# Shaping a minibinder against a SLAP domain-containing protein

The target is a SLAP domain-containing protein from Sporosarcina, or possibly one domain of it. Its site spans helices and strands, with a largely hydrophobic surface beside a positively charged patch.

Target sequence: MQIVFEATWEATLSDQQKQAFIHQYETKRSVQEEFTATPILLKHKRDGGLVATVFLQNNRDEVLSIREATVCVVNERGDTAAEETFSLSLDIPPFTATPWSFVFLPTYVNSIEEPTDGWKVIIK

Starting binder, 65 residues: NFLFIFLKMSKEEQIEYLIEDFLEELYDILAKPKILSPKEKFEIIFAMFYGEQMLEEVREIKKRQ

Computed backbone of the complex, before any changes:
Amino acid sequence: MQIVFEATWEATLSDQQKQAFIHQYETKRSVQEEFTATPILLKHKRDGGLVATVFLQNNRDEVLSIREATVCVVNERGDTAAEETFSLSLDIPPFTATPWSFVFLPTYVNSIEEPTDGWKVIIK
Amino acid sequence: NFLFIFLKMSKEEQIEYLIEDFLEELYDILAKPKILSPKEKFEIIFAMFYGEQMLEEVREIKKRQ
Repeated sequence: MQIVFEATWEATLSDQQKQAFIHQYETKRSVQEEFTATPILLKHKRDGGLVATVFLQNNRDEVLSIREATVCVVNERGDTAAEETFSLSLDIPPFTATPWSFVFLPTYVNSIEEPTDGWKVIIK
Repeated sequence: NFLFIFLKMSKEEQIEYLIEDFLEELYDILAKPKILSPKEKFEIIFAMFYGEQMLEEVREIKKRQ
């Protein structure tokens, strides 16, 4: 099944602005699960926090409502670099991918290692 | 004292610092629990992504200096 991008995001940005996001998504995407997060940007903040910008992707044929999510950033070795539970208000239409940023507080970041392209984001 | 340190930096170092500072502000906006429309969130997320791209480019230019 083809994945579409969220309509408001599509309408908000120019084609040029979207192209860099789409390139990262296409390079890094995985479609093995009913709900996936594809990392677009992983970066440590100055305060020791971490920013994880992802495409959240609903691979099901029903609306996915997310109100609370435990988000885990994992390195290539399987070690948890950061883990925090976020409150959010997000409804993702069927077969739709939408950008979202999770900003981890320093207390939930377990590693100072710089993220690489092999790192993953897991929504529990 | 910060102004003194900043003015002694190379131009590339100054640009790098300003981009980093701008990005930290955007991250802090997104870290707050609410108040942004979906459109505003997407625009800030784009600004973050593009700012990180610019930062990477400035750092590459610095390495060649």

The binder's second helix faces target K43, K45 and R46, while its third lies against target W9, F21, P99 and W100. Every structure and outcome here is a model's prediction, not an experimental result. Each mutant is made from, and compared with, the working design, meaning the best so far.

## Around target P99 and the basic patch

Which way does F42Y move binding? Neither way, by prediction. The new tyrosine in helix 3 keeps the packing against target T8, W9 and P99 and adds hydrogen bonds to E6 and T98. These may only repay the cost of taking its hydroxyl out of water, and the starting design stays.

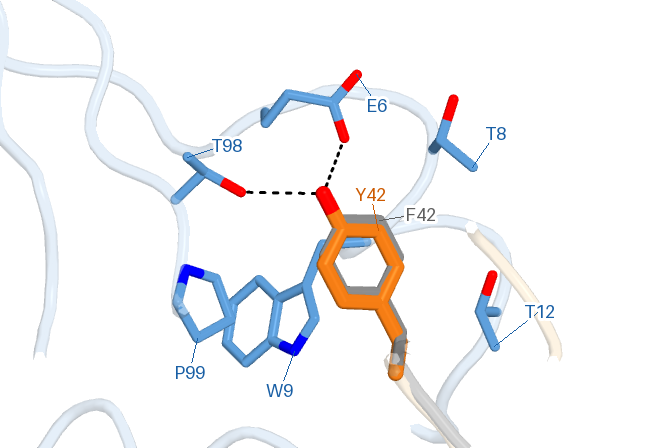
F42Y near target E6, T98 and P99, with the old side chain gray, the new one orange and target residues blue. Each close-up shows one of several predicted models, with close polar atoms joined by dashes; a bond that most other predictions lack is treated as absent in the text.

Is D21P+E24R+F42H an upgrade or a downgrade? A large predicted downgrade, with no reliable placement on the target. Binder D21 and E24 had formed salt bridges with target R46 and K45, respectively. Proline may disrupt helix 2, arginine may repel the basic patch, and histidine may pack poorly, but their effects cannot be separated.

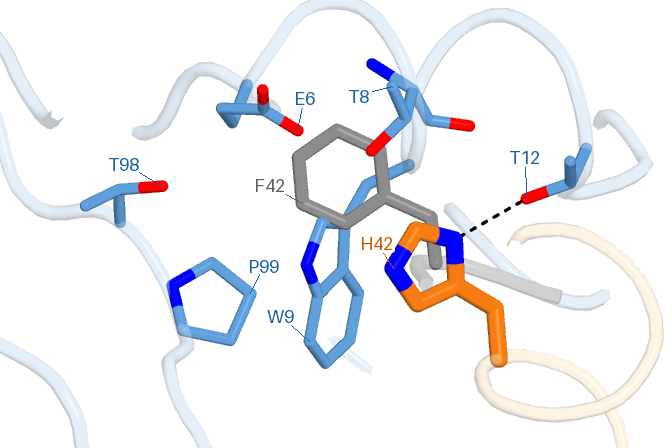
F42H with target T8, W9 and P99.

Does F42L give the target a stronger partner? No, a computed equivalent, which is set aside. Of the ring's target contacts, leucine keeps only P99, but binder F46 now reaches target W9 and T12, perhaps compensating.

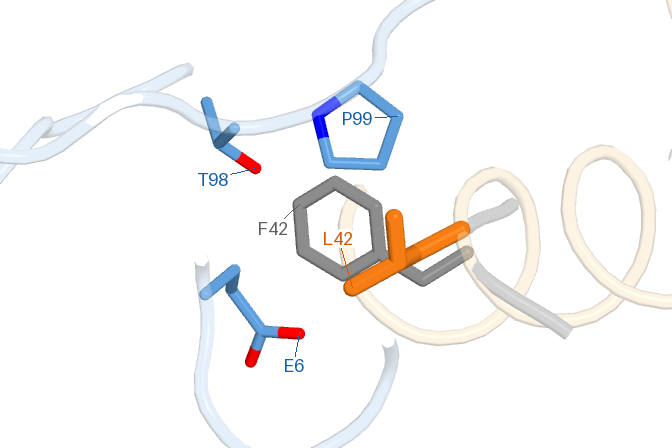
F42L near target E6, T98 and P99, with the old binder laid onto the new pose.

In which direction does A31Y shift binding? There is no clear predicted shift, so alanine stays. Tyrosine extends this helix 2 contact from target V103 to L105. Elsewhere, binder E56 gains a salt bridge while D28 and E52 lose theirs, so gains and losses may cancel.

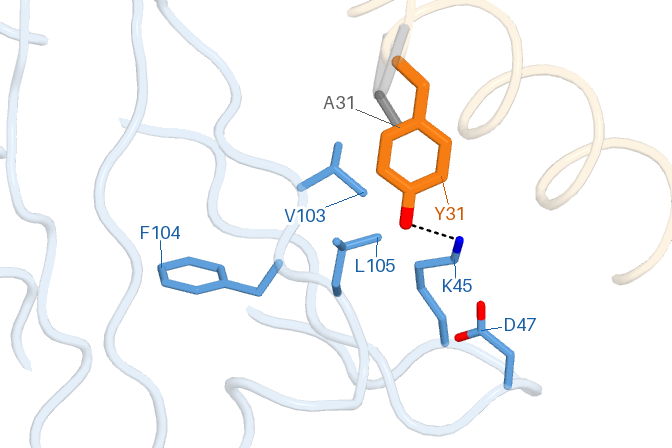
A31Y beside target V103 and L105.

Would Y17E+K39S+E52L be a step up or down? A step down in the prediction, and its pose is uncertain. Binder Y17 had only grazed target R46, K39 lay against target T12, and E52 paired with target K43. Leucine cannot keep that salt bridge, which is one plausible cause.

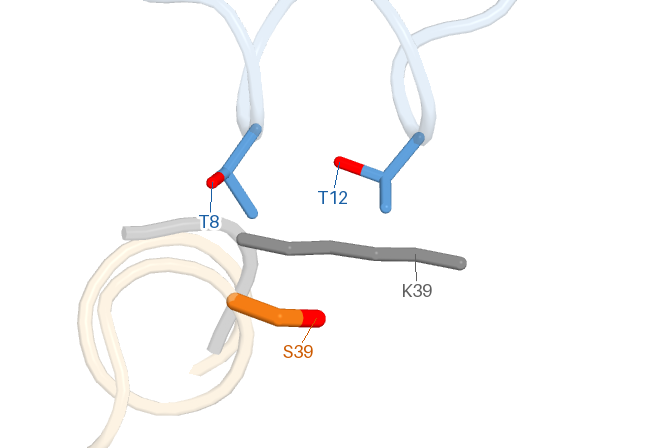
K39S with target T8 and T12.

Does Y17F+F42M+Q53M make a stronger partner? No, it is modelled as equivalent and is not kept. Binder F17 still only brushes target R46, and M53 has no lasting contact. M42, like leucine, retains just target P99, suggesting that a ring is optional here.

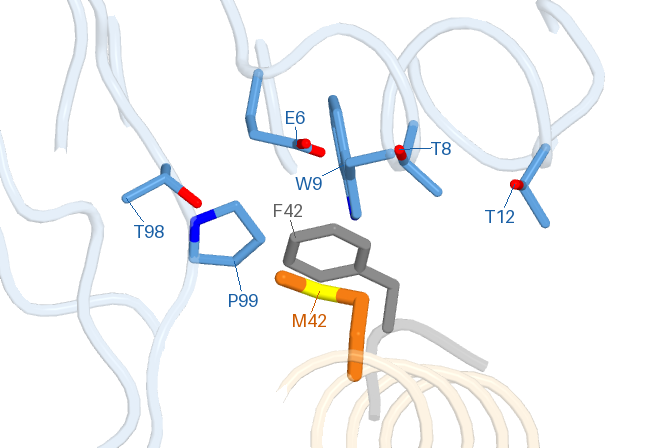
F42M among target W9, T98 and P99.

## Along helices 2 and 3

What happens to binding with Y50E+E52D? Predicted binding improves greatly, and this becomes the working design. The shorter D52 still touches target L41 and pairs with K43, while position 50 has no steady contact before or after. Binder M48 now meets target T53, and binder E56 also pairs with K43. Helix 3 may sit better, though neither mutation can take sole credit.

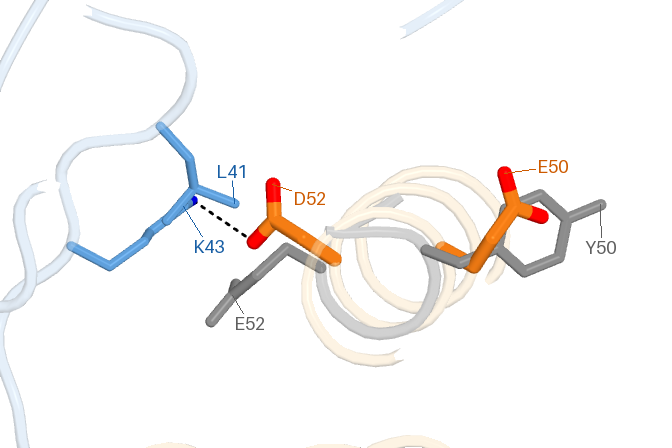
Y50E+E52D with target L41 and K43.

Is Y27K+F46S an upgrade or a downgrade? A severe computed downgrade, without a dependable pose. Binder Y27 had rested against target K45 and V51, and F46 against target L13 and Q17. Losing both rings probably strips away packing, and lysine also brings positive charge toward the basic patch.

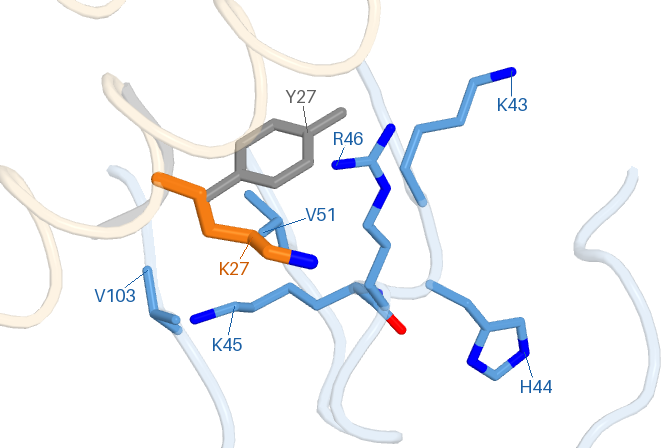
Y27K near target K43, K45 and V51, overlaid on the earlier design's pose.

Does the target find a stronger partner in P38R+F42Y+E56K? Yes, by prediction, and all three mutations carry forward. Where proline hardly reached target T8, R38 lies against both T8 and W100. Y42 hydrogen-bonds to target E6 and T98, while K56 gives up the salt bridge to target K43. Since F42Y alone was neutral earlier, arginine's reach is an attractive explanation, but it is not tested separately.

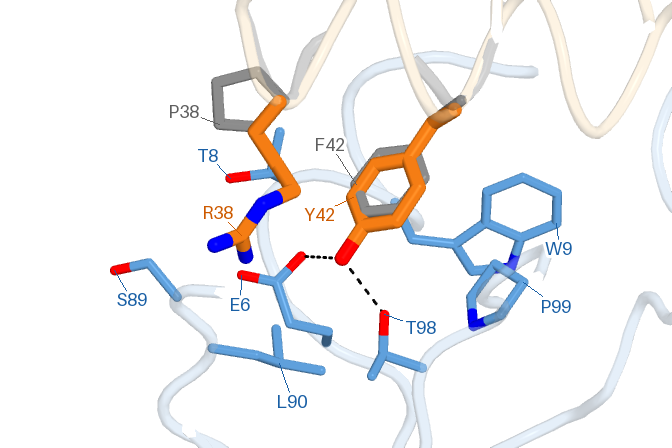
P38R+F42Y with target E6, T8, S89 and T98.

Which way does E12I take binding? Neither up nor down in the model, so E12 stays. Neither side chain holds a contact with the target, and a new touch between binder M48 and target V51 brings no evident benefit.

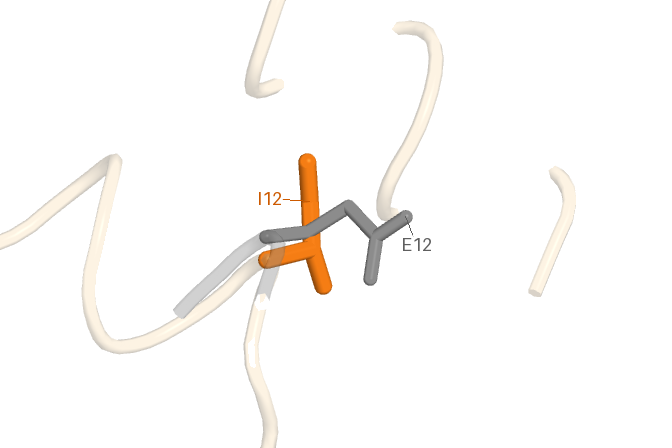
E12I, with no target residue close enough to draw.

Does E20D+E24D+R59E count as an upgrade or a downgrade? A large predicted downgrade, leaving the pose unresolved. Binder E20 had only skimmed target R46, and R59 sat near the like-charged target K43. Binder E24 had fitted against target K45 and R46 and hydrogen-bonded to the R46 backbone. Aspartate keeps the charge but may be too short for that bond, although the other mutations could contribute.

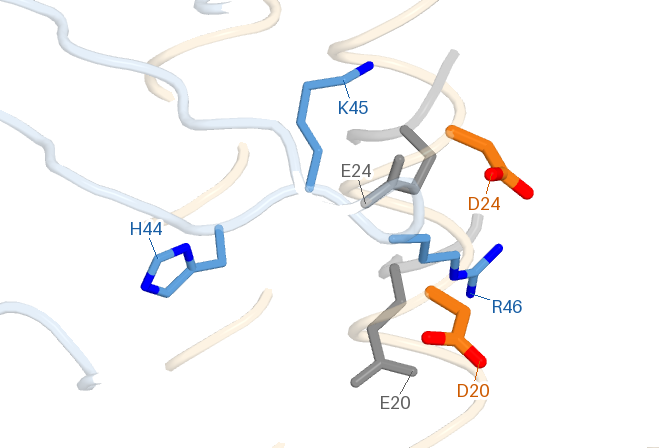
E20D+E24D near target K45 and R46, superimposed on the earlier design's pose.

Is Y17L+E24Y+A31V a stronger partner? No, it is expected to be far weaker, and no trustworthy pose emerges. Binder Y17 had little contact, whereas A31 lay against target V103, where valine could crowd. Losing the hold of binder E24 on target R46 is again a suspect.

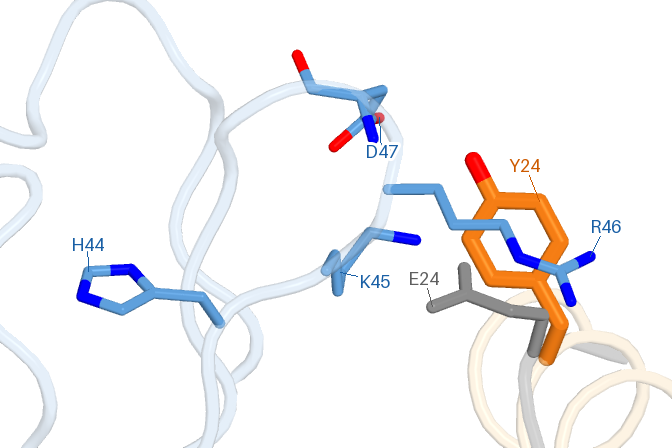
E24Y near target K45, R46 and D47, laid onto the earlier design's pose.

## Around target W100, K43 and F21

How does binding respond to K41Y? Computed binding improves, and the mutant becomes the working design. Tyrosine keeps lysine's contact with target W100 and adds a hydrogen bond to the backbone of target S101. Binder L30 and P33 also settle against S101 and W100, respectively. A rigid ring may suit this strand by packing while holding its hydroxyl in place.

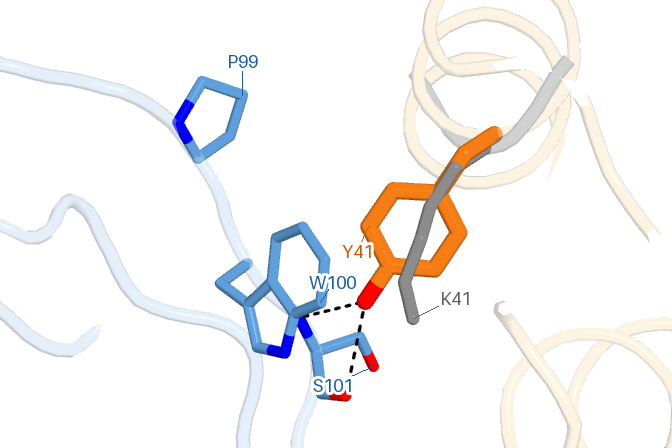
K41Y beside target P99, W100 and S101.

Is Q53K+R59K a move up or down? Neither; the predicted move is sideways, and it is not adopted. Binder position 53 still makes no steady contact, and K59 leaves a positive charge near target K43, just as arginine did.

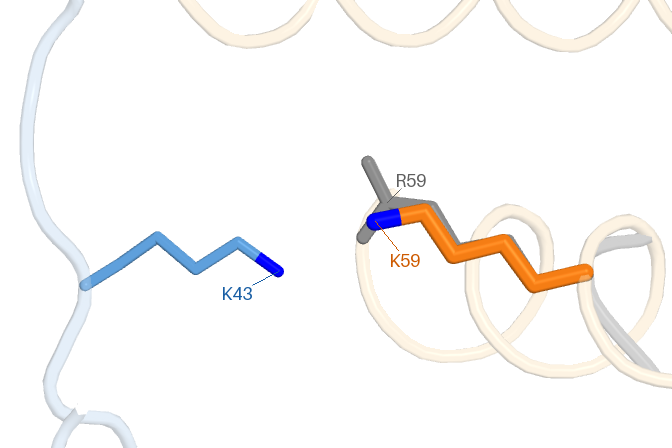
R59K beside target K43.

Does F49L offer the target a stronger partner? No, an equivalent one in the model, so F49 stays. Leucine keeps target F21 and I40 and trades A20 for L41, suggesting that this hydrophobic surface accepts either side chain.

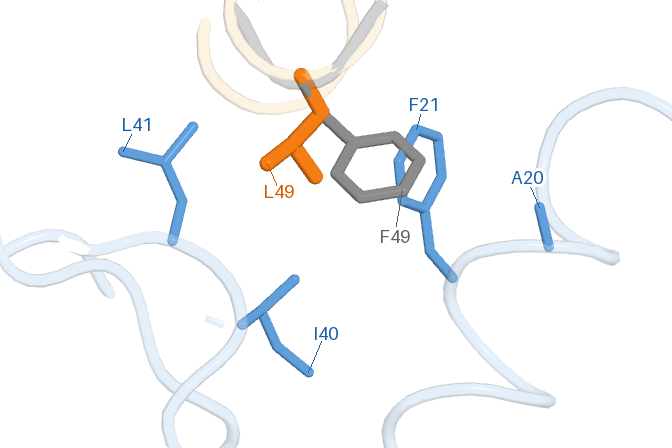
F49L among target A20, F21, I40 and L41.

Where does Y41F+F49L take binding? Predicted binding deteriorates sharply, with no convincing pose. Because F49L alone was neutral, suspicion falls on Y41F, which removes the hydroxyl that bonded to target S101. Still, the earlier lysine managed without that bond, so a wholly nonpolar ring may fit badly here, or the mutations may be harmful together.

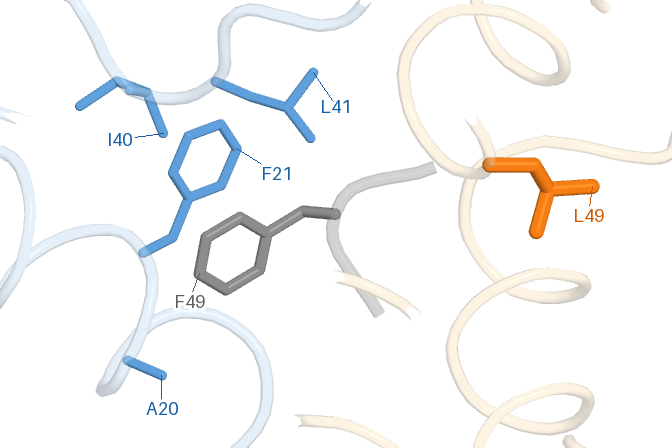
F49L near target F21 and I40, overlaid on the earlier design's pose.

## Helix 2 and its adjoining loop

Is E24Y by itself an upgrade or a downgrade? A large modelled downgrade, and the binder cannot be placed reliably. This isolates position 24: tyrosine probably cannot reproduce glutamate's hydrogen bond to the target R46 backbone, and it removes a negative charge beside target K45.

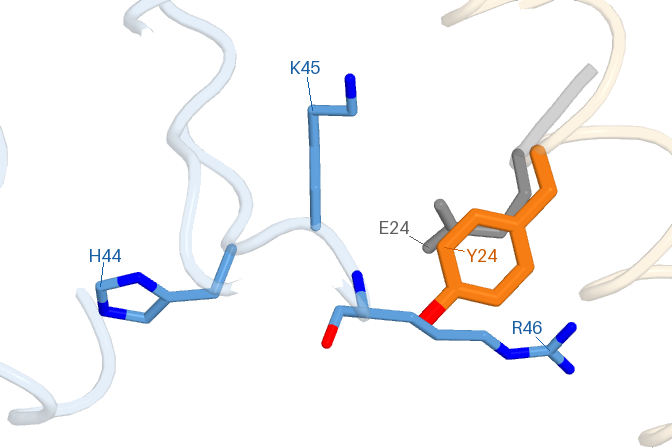
E24Y near target H44, K45 and R46, laid onto the earlier design's pose.

Would K32H make a stronger partner? No, a predicted equal, so K32 stays. Neither lysine nor histidine steadily touches the target from this binder loop.

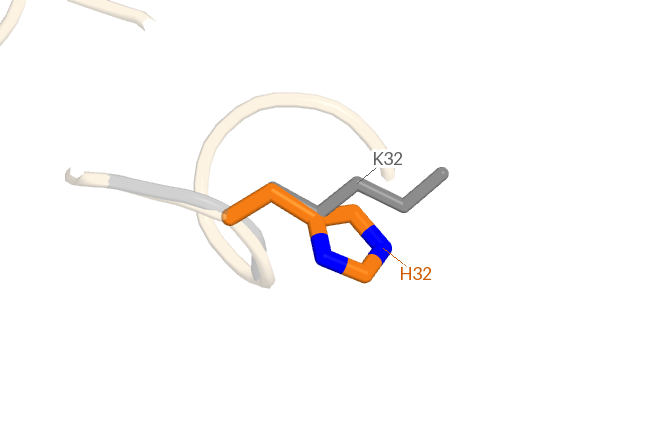
K32H, with no target residue near enough to show.

## The whole interface

The best design carries P38R+K41Y+F42Y+Y50E+E52D+E56K. It is predicted to bind far better than the start, with a confidently modelled interface.

Its sequence: NFLFIFLKMSKEEQIEYLIEDFLEELYDILAKPKILSRKEYYEIIFAMFEGDQMLKEVREIKKRQ

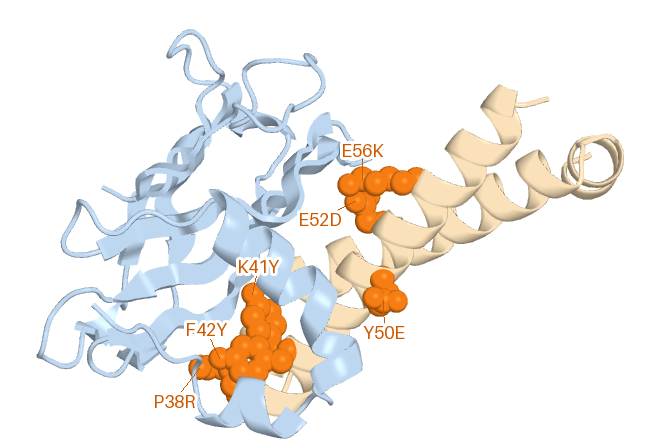
The final complex, with the target pale blue, the binder pale orange and side chains that differ from the start as orange spheres.

On binder helix 2, the predictions favor an acidic face toward target K45 and R46, built from E20, D21, D28 and especially E24, with Y27 packing alongside.

On helix 3, they favor tyrosine at 41 to meet target W100 and the S101 backbone. R38 against target T8 and W100, and D52 against target K43, also belong to the favored design, though each arrived with other mutations. Binder I45, F46 and M48 supply hydrophobic packing. Position 42 tolerates phenylalanine, tyrosine, leucine or methionine in the starting design, and position 49 accepts phenylalanine or leucine.

The predictions argue most directly against replacing binder E24. With less certainty, since the mutations came in groups, they discourage removing the Y41 hydroxyl, trading the rings at 27 and 46 for polar side chains, or losing the acid at 52.